User: The target is the nucleoid-associated protein Thi970DRAFT_02322 from Thiorhodovibrio.

Target sequence: MIEDLDKILTIAGRMQTEMPALKEKLAATDFTAEAGGGAVSATVNGKLGIVDLKIAEQIRNDPTTDYDLLETLIKAAISAAQAQAADAAAKAMKELTGGMDIAEG

Starting binder: MSLKRAVLRRLRREAREAFRELRATPRGSFDYELRKLYLDVIRAMIRIVRASDDEDLYRELLRSFGRRARGIRRSLLQ

A model of the two together, with the target as the first chain:
Amino acid sequence: MIEDLDKILTIAGRMQTEMPALKEKLAATDFTAEAGGGAVSATVNGKLGIVDLKIAEQIRNDPTTDYDLLETLIKAAISAAQAQAADAAAKAMKELTGGMDIAEG
Amino acid sequence: MSLKRAVLRRLRREAREAFRELRATPRGSFDYELRKLYLDVIRAMIRIVRASDDEDLYRELLRSFGRRARGIRRSLLQ
């Protein structure tokens, strides 16, 4: 019980002292992914906001473009970029907590 | 009101506020993970306080967590 309190206070202390720098680092990072062999490129920020979306010129200029496929590629690119951001957030959390787990106490 | 009840009431209020803020945050973002961790910390403290009759523990928790909570919440809102 007291050991559990020491762990909790340690984590709270790391949140107070280390969290601001980790937030700044991730806020300065963008995550980019492609789908369809480069047909679609999506960039998201550390808050999972979409900051760029590009469709290749050959797709944009092709009147036979399959829009159902394009919609699928757009979703895939965004999802992949967001997965990269989520992975970076998970790694930053591991650095912050030192790998300590307080859930399910 | 007893010290135990006063501490629990404060912690439960913090948990409700933290949960409200968590719901408004995109899942998978670093902000979400930080708010989740903060809520987990508060919930763990509630469990410790409920399981204990040690008033010195309640005083230590109020002293230590109270100072940290204000700073953590300020940073979470940025």
């Amino acid at each position: 019980m007291i050991e559990d309190l020491d762990k909790i206070l340690t984590i709270a202390g790391r949140m107070q002292t280390e969290m601001p720098a980790l937030k700044e680092k991730l806020a300065a990072t963008d995550f980019t992914a492609e789908a369809g062999g480069g047909a679609v490129s999506a960039t998201v920020n550390g808050k999972l906001g979409i900051v760029d979306l590009k469709i290749a010129e050959q797709i944009r200029n092709d009147p036979t473009t399959d829009y159902d496929l394009l919609e699928t590629l757009i979703k895939a690119a965004i999802s992949a970029a967001q997965a990269q951001a989520a992975d970076a957030a998970a790694k930053a959390m591991k650095e912050l907590t030192g790998g300590m787990d307080i859930a399910e106490g | 009101m007893s010290l135990k009840r006063a501490v629990l009431r404060r912690l439960r209020r913090e948990a409700r506020e933290a949960f409200r803020e968590l719901r408004a945050t995109p899942r998978g973002s670093f902000d979400y993970e930080l708010r989740k961790l903060y809520l987990d910390v508060i919930r763990a403290m509630i469990r410790i306080v409920r399981a204990s009759d040690d008033e010195d523990l309640y005083r230590e928790l109020l002293r230590s967590f109270g100072r940290r909570a204000r700073g953590i919440r300020r940073s979470l809102l940025q």

Model: Every structure and outcome here is a model's prediction, not a laboratory measurement.

User: What is the expected outcome of p.Glu33Ala + p.Asp40Leu + p.Gln78Ser against the starting binder?

Model: Binding likely improves, making this the incumbent. In the binder's second helix, Ala33 still touches target Met93, while Leu40 keeps target Ile102 and adds Glu104. Terminal Ser78 retains the backbone hydrogen bond to target Lys23. Shedding acidic groups beside greasy residues may help, but no swap is isolated.

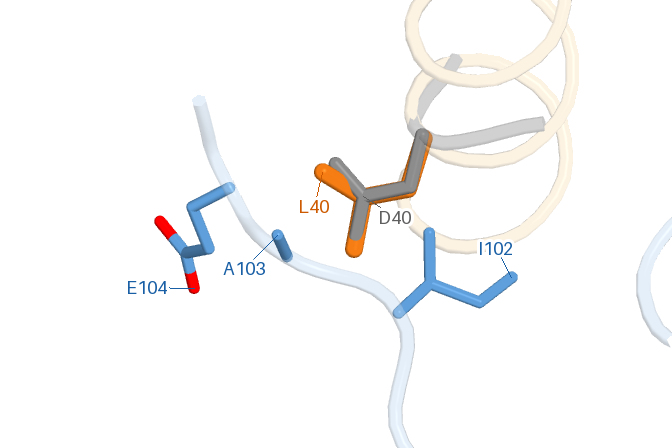
The p.Asp40Leu swap near target Ile102, Ala103 and Glu104, with old side chain gray, new orange and target blue. Here and below, any dashes link polar atoms that lie close in one sampled model; the text goes by what most predictions agree on, which may be fewer bonds.

User: What does p.Glu60Arg + p.Leu76Gln do to affinity?

Model: It reduces predicted affinity. In the third helix, Arg60 gains a salt bridge to target Asp6, but polar Gln76 gives up leucine's contact with target Met19. Binder Asp31 also loses its salt bridge to target Lys23, so the losses may outweigh the gain.

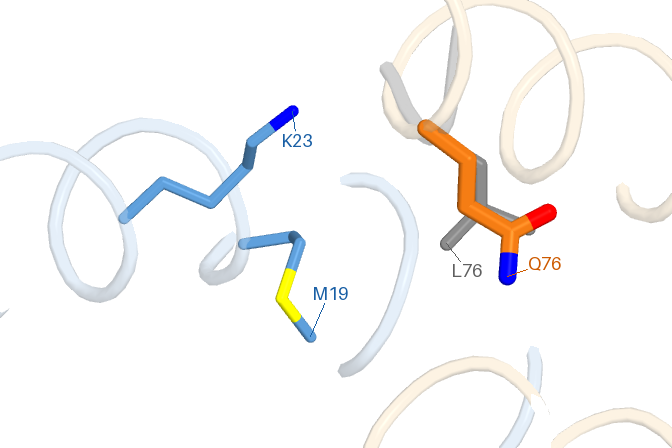
The p.Leu76Gln swap with target Met19 and Lys23.

User: Is p.Gly28Leu + p.Phe30Trp + p.Arg47Ile a stronger binder than the incumbent?

Model: No, it is predicted to be far weaker, with no reliable placement. Binder Phe30 nestles among target Leu22, Leu26, Ala89 and Met93, where tryptophan may be too large. Isoleucine also cannot reproduce Arg47's salt bridge to target Glu3.

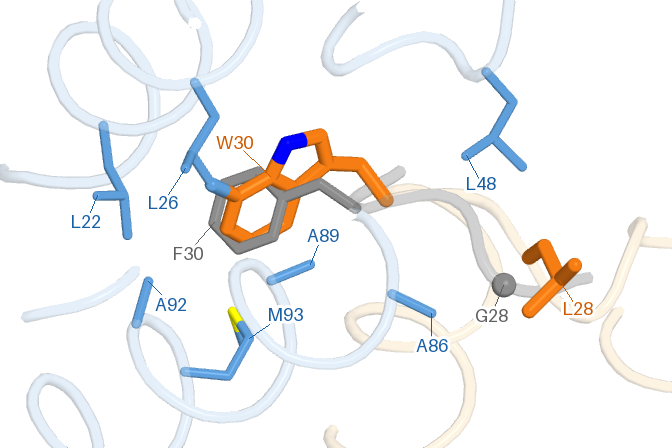
The p.Phe30Trp and p.Gly28Leu swaps with target Leu26, Leu48 and Met93.

User: How should p.Leu34Thr + p.Ile48Val + p.Glu60Ser compare?

Model: Binding is likely much impaired. Thr34 keeps target Met19 and Met93 but loses Lys23, Val48 loses target Leu5, and Ser60 makes no lasting contact. Shorter side chains probably leave the interface underfilled.

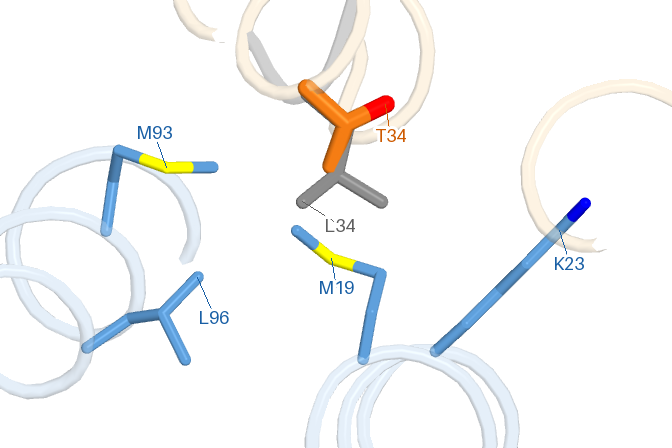
The p.Leu34Thr swap with target Met19, Lys23 and Met93.

User: How does p.Lys36Phe + p.Ala44Pro + p.Leu61Phe affect affinity?

Model: Predicted affinity falls sharply, and the binder's position becomes uncertain. Its Lys36 and Leu61 only graze the target, whereas Ala44 rests against target Ile8. Proline within a helix is the natural suspect, since it disrupts backbone hydrogen bonding.

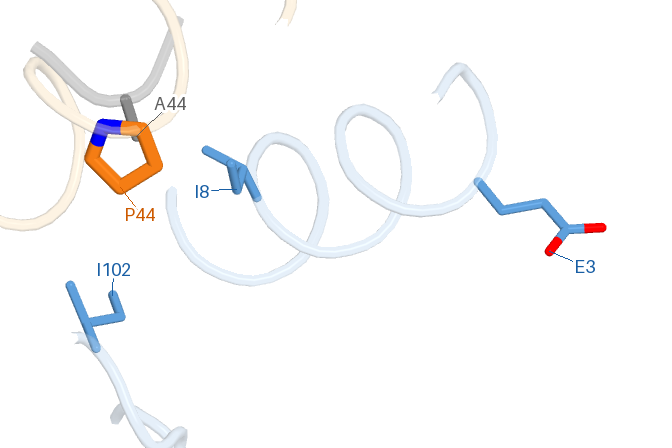
The p.Ala44Pro swap with target Glu3, Ile8 and Ile102.

User: Does p.Gly28Ile + p.Leu37Val + p.Arg47Asn bind more strongly?

Model: No, far more weakly in the prediction, which finds no convincing complex. Binder Leu37 reaches target Ile11, Met15, Met93 and Thr97. Valine is shorter and less suited to helices, though losing Arg47's charge or crowding the loop at 28 could also matter.

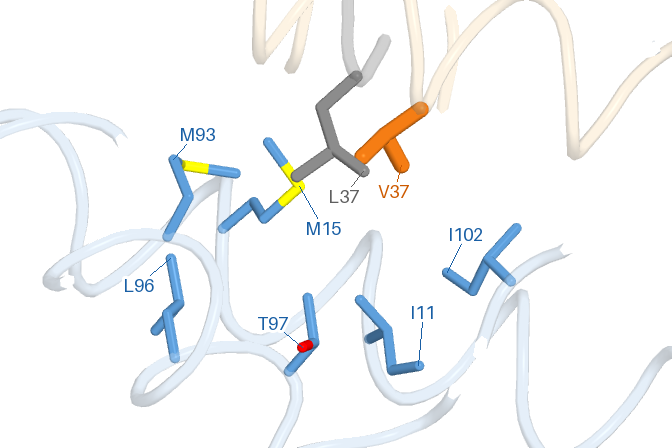
The p.Leu37Val swap with target Ile11, Met15, Met93 and Thr97.

User: What is expected of p.Phe30Trp + p.Val41Trp + p.Arg47His?

Model: Much poorer binding, without a dependable pose. Binder Phe30 and Val41 already lie against the target, the latter at Ile8, so tryptophans may force the helices apart. Arg47 is replaced too, confounding the explanation.

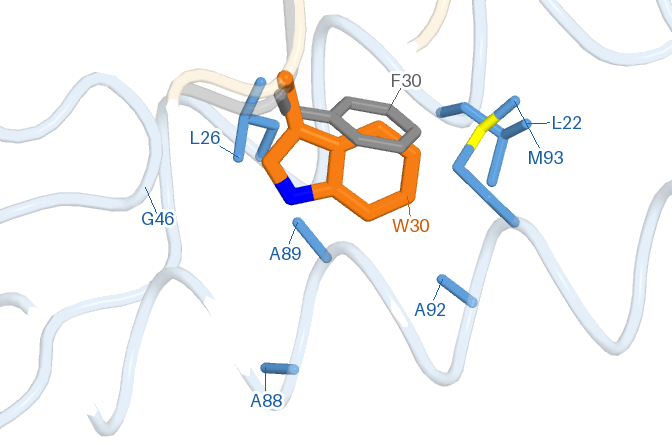
The p.Phe30Trp swap with target Leu22, Leu26, Ala89 and Met93.

User: What does p.Ala44Ile + p.Ser75Arg do to affinity?

Model: It greatly reduces predicted affinity, leaving the docking unresolved. Isoleucine may crowd target Ile8. Binder Ser75 makes a backbone hydrogen bond to target Lys23, and arginine would bring bulk and like charge nearby.

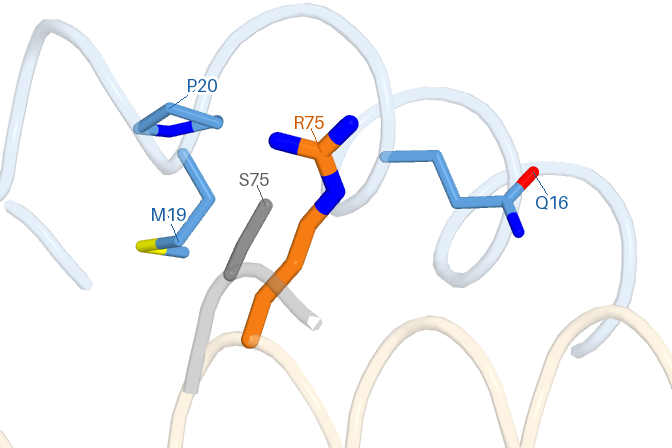
The p.Ser75Arg swap with target Gln16, Met19 and Pro20.

User: Is p.Arg27Ala + p.Asp31Asn + p.Val41Leu stronger?

Model: No, it is predicted to be equivalent, so the incumbent stays. Leu41 extends from target Ile8 to Ile11, Ala12 and Ile102, while neutral Asn31 forfeits the salt bridge to target Lys23. These effects may cancel. Ala27 gives up only a glancing contact.

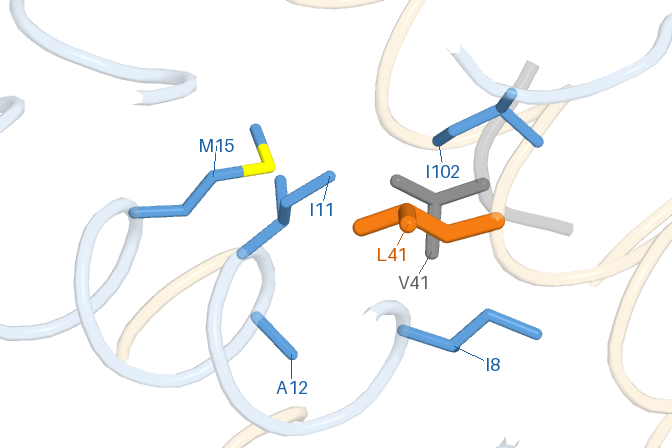
The p.Val41Leu swap with target Ile8, Ile11, Ala12 and Ile102.

User: What is the forecast for p.Leu37Ile + p.Arg68Lys + p.Ser78Thr?

Model: Binding is likely much impaired, with no trustworthy arrangement. The swaps look conservative, but isoleucine branches nearer the backbone than leucine and may fit poorly between target Met15 and Met93. Binder Arg68, against target Ala12 and Gln16, and terminal Ser78 change too, so the cause is uncertain.

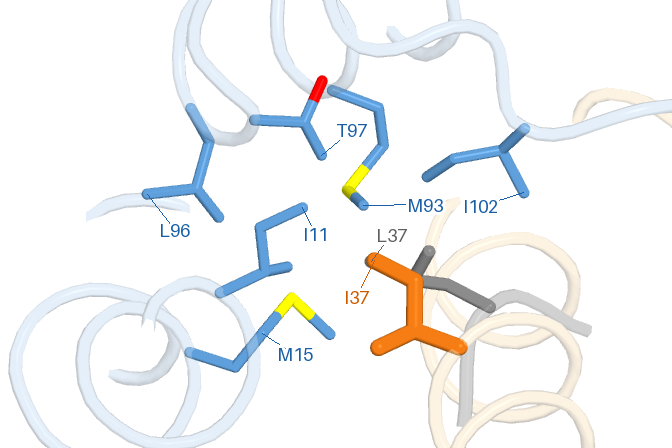
The p.Leu37Ile swap with target Ile11, Met15 and Met93.

User: How does affinity respond to p.Lys36Tyr + p.Leu37Val + p.Arg47Tyr?

Model: It drops steeply in the model, which cannot settle on a pose. Valine again shortens the side chain facing target Met15 and Met93, and the tyrosines remove positive charges near target Glu104 and Glu3. Either could contribute.

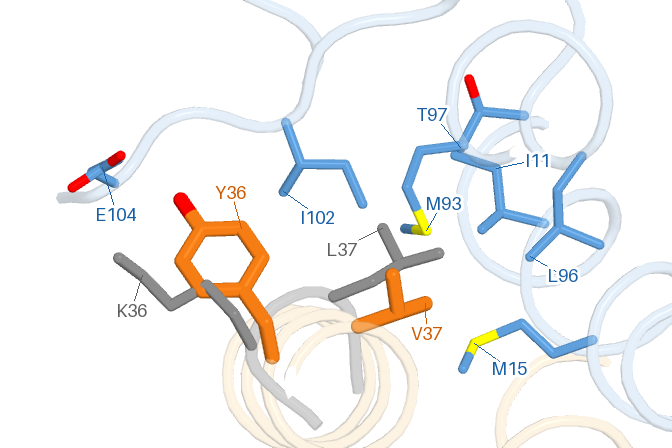
The p.Leu37Val and p.Lys36Tyr swaps, overlaid on the earlier design's pose, with target Met15, Met93 and Glu104.

User: Does p.Leu34Gln + p.Leu37Ile bind better than the incumbent?

Model: No, it is predicted to be far weaker and cannot be placed reliably. These binder leucines, a helical turn apart, cover target Met15, Met19 and Met93. Making one polar and reshaping the other probably spoils that greasy patch.

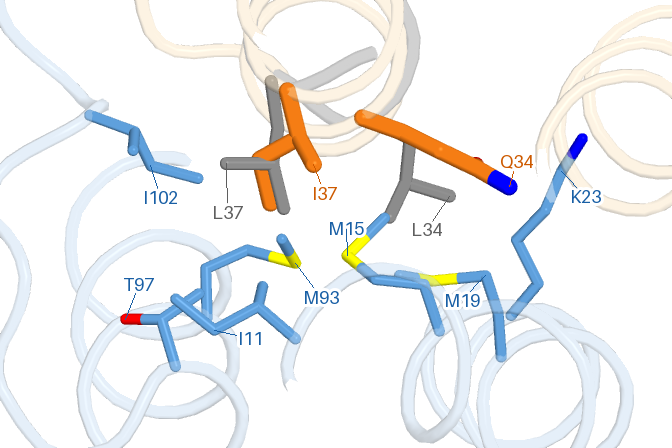
The p.Leu37Ile and p.Leu34Gln swaps with target Met15, Met19 and Met93.

User: What outcome is expected for p.Ala33Val + p.Ala44Lys?

Model: A large loss of binding. Val33 adds target Ala89 and Lys44 still touches target Ile8, but binder Phe30 and Leu34 both lose target Met93. The added bulk may shift the helix.

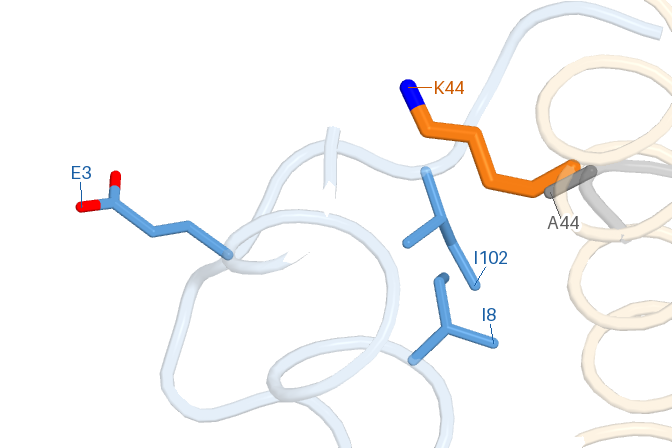
The p.Ala44Lys swap with target Glu3, Ile8 and Ile102.

User: What does p.Gly28Ser + p.Phe30Thr + p.Ser75Thr do to affinity?

Model: It raises predicted affinity, and this design becomes the incumbent. Thr30 surrenders much of phenylalanine's packing but hydrogen-bonds to the backbone of target Gly46, in a loop. Ser28 reaches target Gln82, and Thr75 trades its hydrogen bond for contact with target Met19 and Pro20. Polar anchoring may help, though the swaps share the credit.

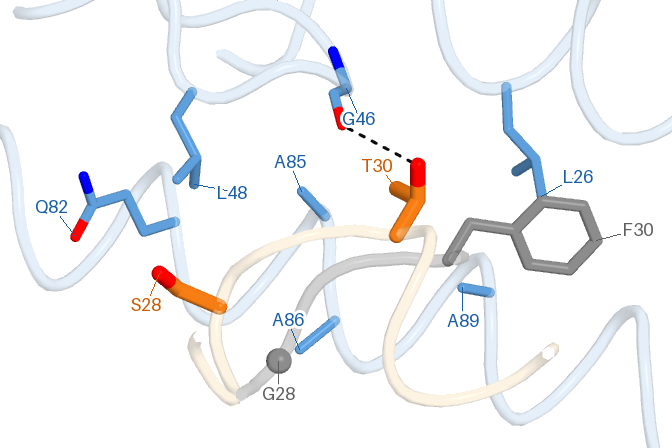
The p.Phe30Thr and p.Gly28Ser swaps with target Leu26, Gly46 and Gln82.

User: Is p.Leu40Asp + p.Arg68Gln stronger than that incumbent?

Model: Yes, it is predicted to be stronger and takes over. Restored Asp40 touches target Ile102 and Ala103 but not Glu104. Gln68 keeps target Ala12 and Gly13 and loses Gln16. Binder Lys36 and Arg47 also lose polar links, so the contacts do not explain the gain.

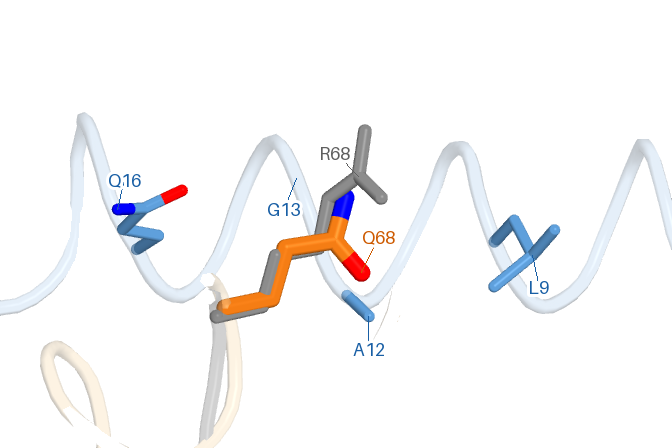
The p.Arg68Gln swap with target Ala12, Gly13 and Gln16.

User: How should p.Asp40Ser + p.Ile48Leu + p.Ile72Leu fare?

Model: Binding is likely much impaired. Ser40 and Leu48 keep their predecessors' partners, but Leu72 loses target Ala12. Binder Asp31 loses its salt bridge to target Lys23, and Tyr38 leaves target Met15. Altered side-chain shapes may unsettle the fit.

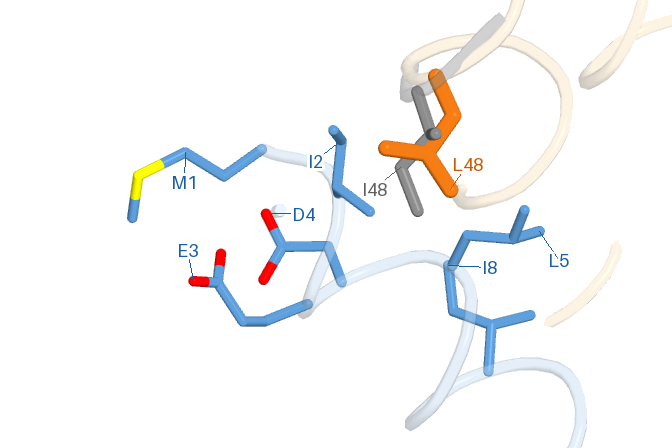
The p.Ile48Leu swap with target Asp4, Leu5 and Ile8.

User: What does p.Leu34Glu + p.Asp40Ser do to affinity?

Model: It greatly reduces predicted affinity. Glu34 forms a salt bridge with target Lys23, but binder Asp31 loses its own, and position 34 lets go of target Met93. Charge probably suits this greasy site poorly. Ser40, which loses target Ala103, may share the blame.

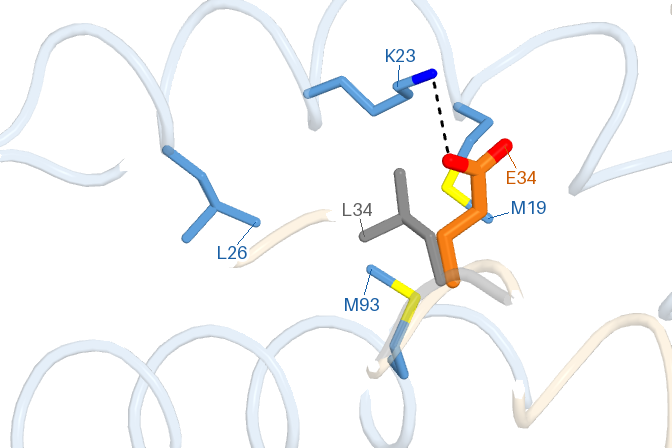
The p.Leu34Glu swap with target Met19, Lys23 and Met93.

User: Which design is best overall?

Model: The incumbent, carrying p.Gly28Ser + p.Phe30Thr + p.Glu33Ala + p.Arg68Gln + p.Ser75Thr + p.Gln78Ser. It is predicted to bind far better than the start, with a confidently modelled interface.

Its sequence: MSLKRAVLRRLRREAREAFRELRATPRSSTDYALRKLYLDVIRAMIRIVRASDDEDLYRELLRSFGRQARGIRRTLLS

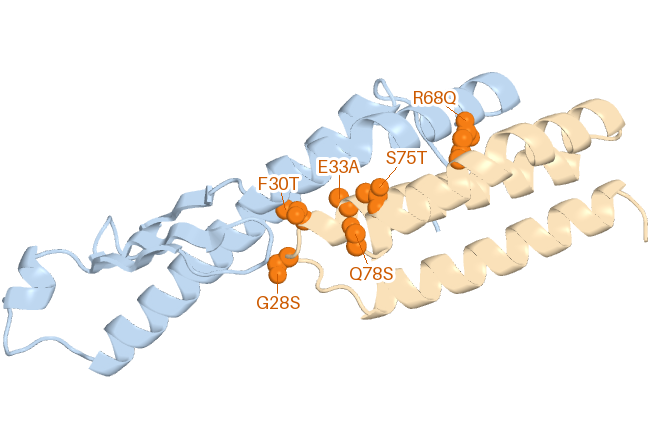
The whole final complex, target pale blue and binder pale orange, with side chains that differ from the start as orange spheres.

User: What does this target want from a binder?

Model: The predictions favor a hydrophobic core: binder Leu34 and Leu37 against target Met15, Met19 and Met93, small Ala44 against Ile8, Ile48 against Leu5, and Ile72 against Ala12. Around it, they favor small polar residues at binder 28, 30 and 75, notably Thr30 bonding to target Gly46, along with Asp31 paired with target Lys23 and Lys47, and Asp40 together with Gln68.

They disfavor polar residues at binder 34, valine or isoleucine at 37, proline or bulk at 44, tryptophan at 30, and replacing Arg47 or putting serine at 40. Because swaps always come in combination, each preference is an inference.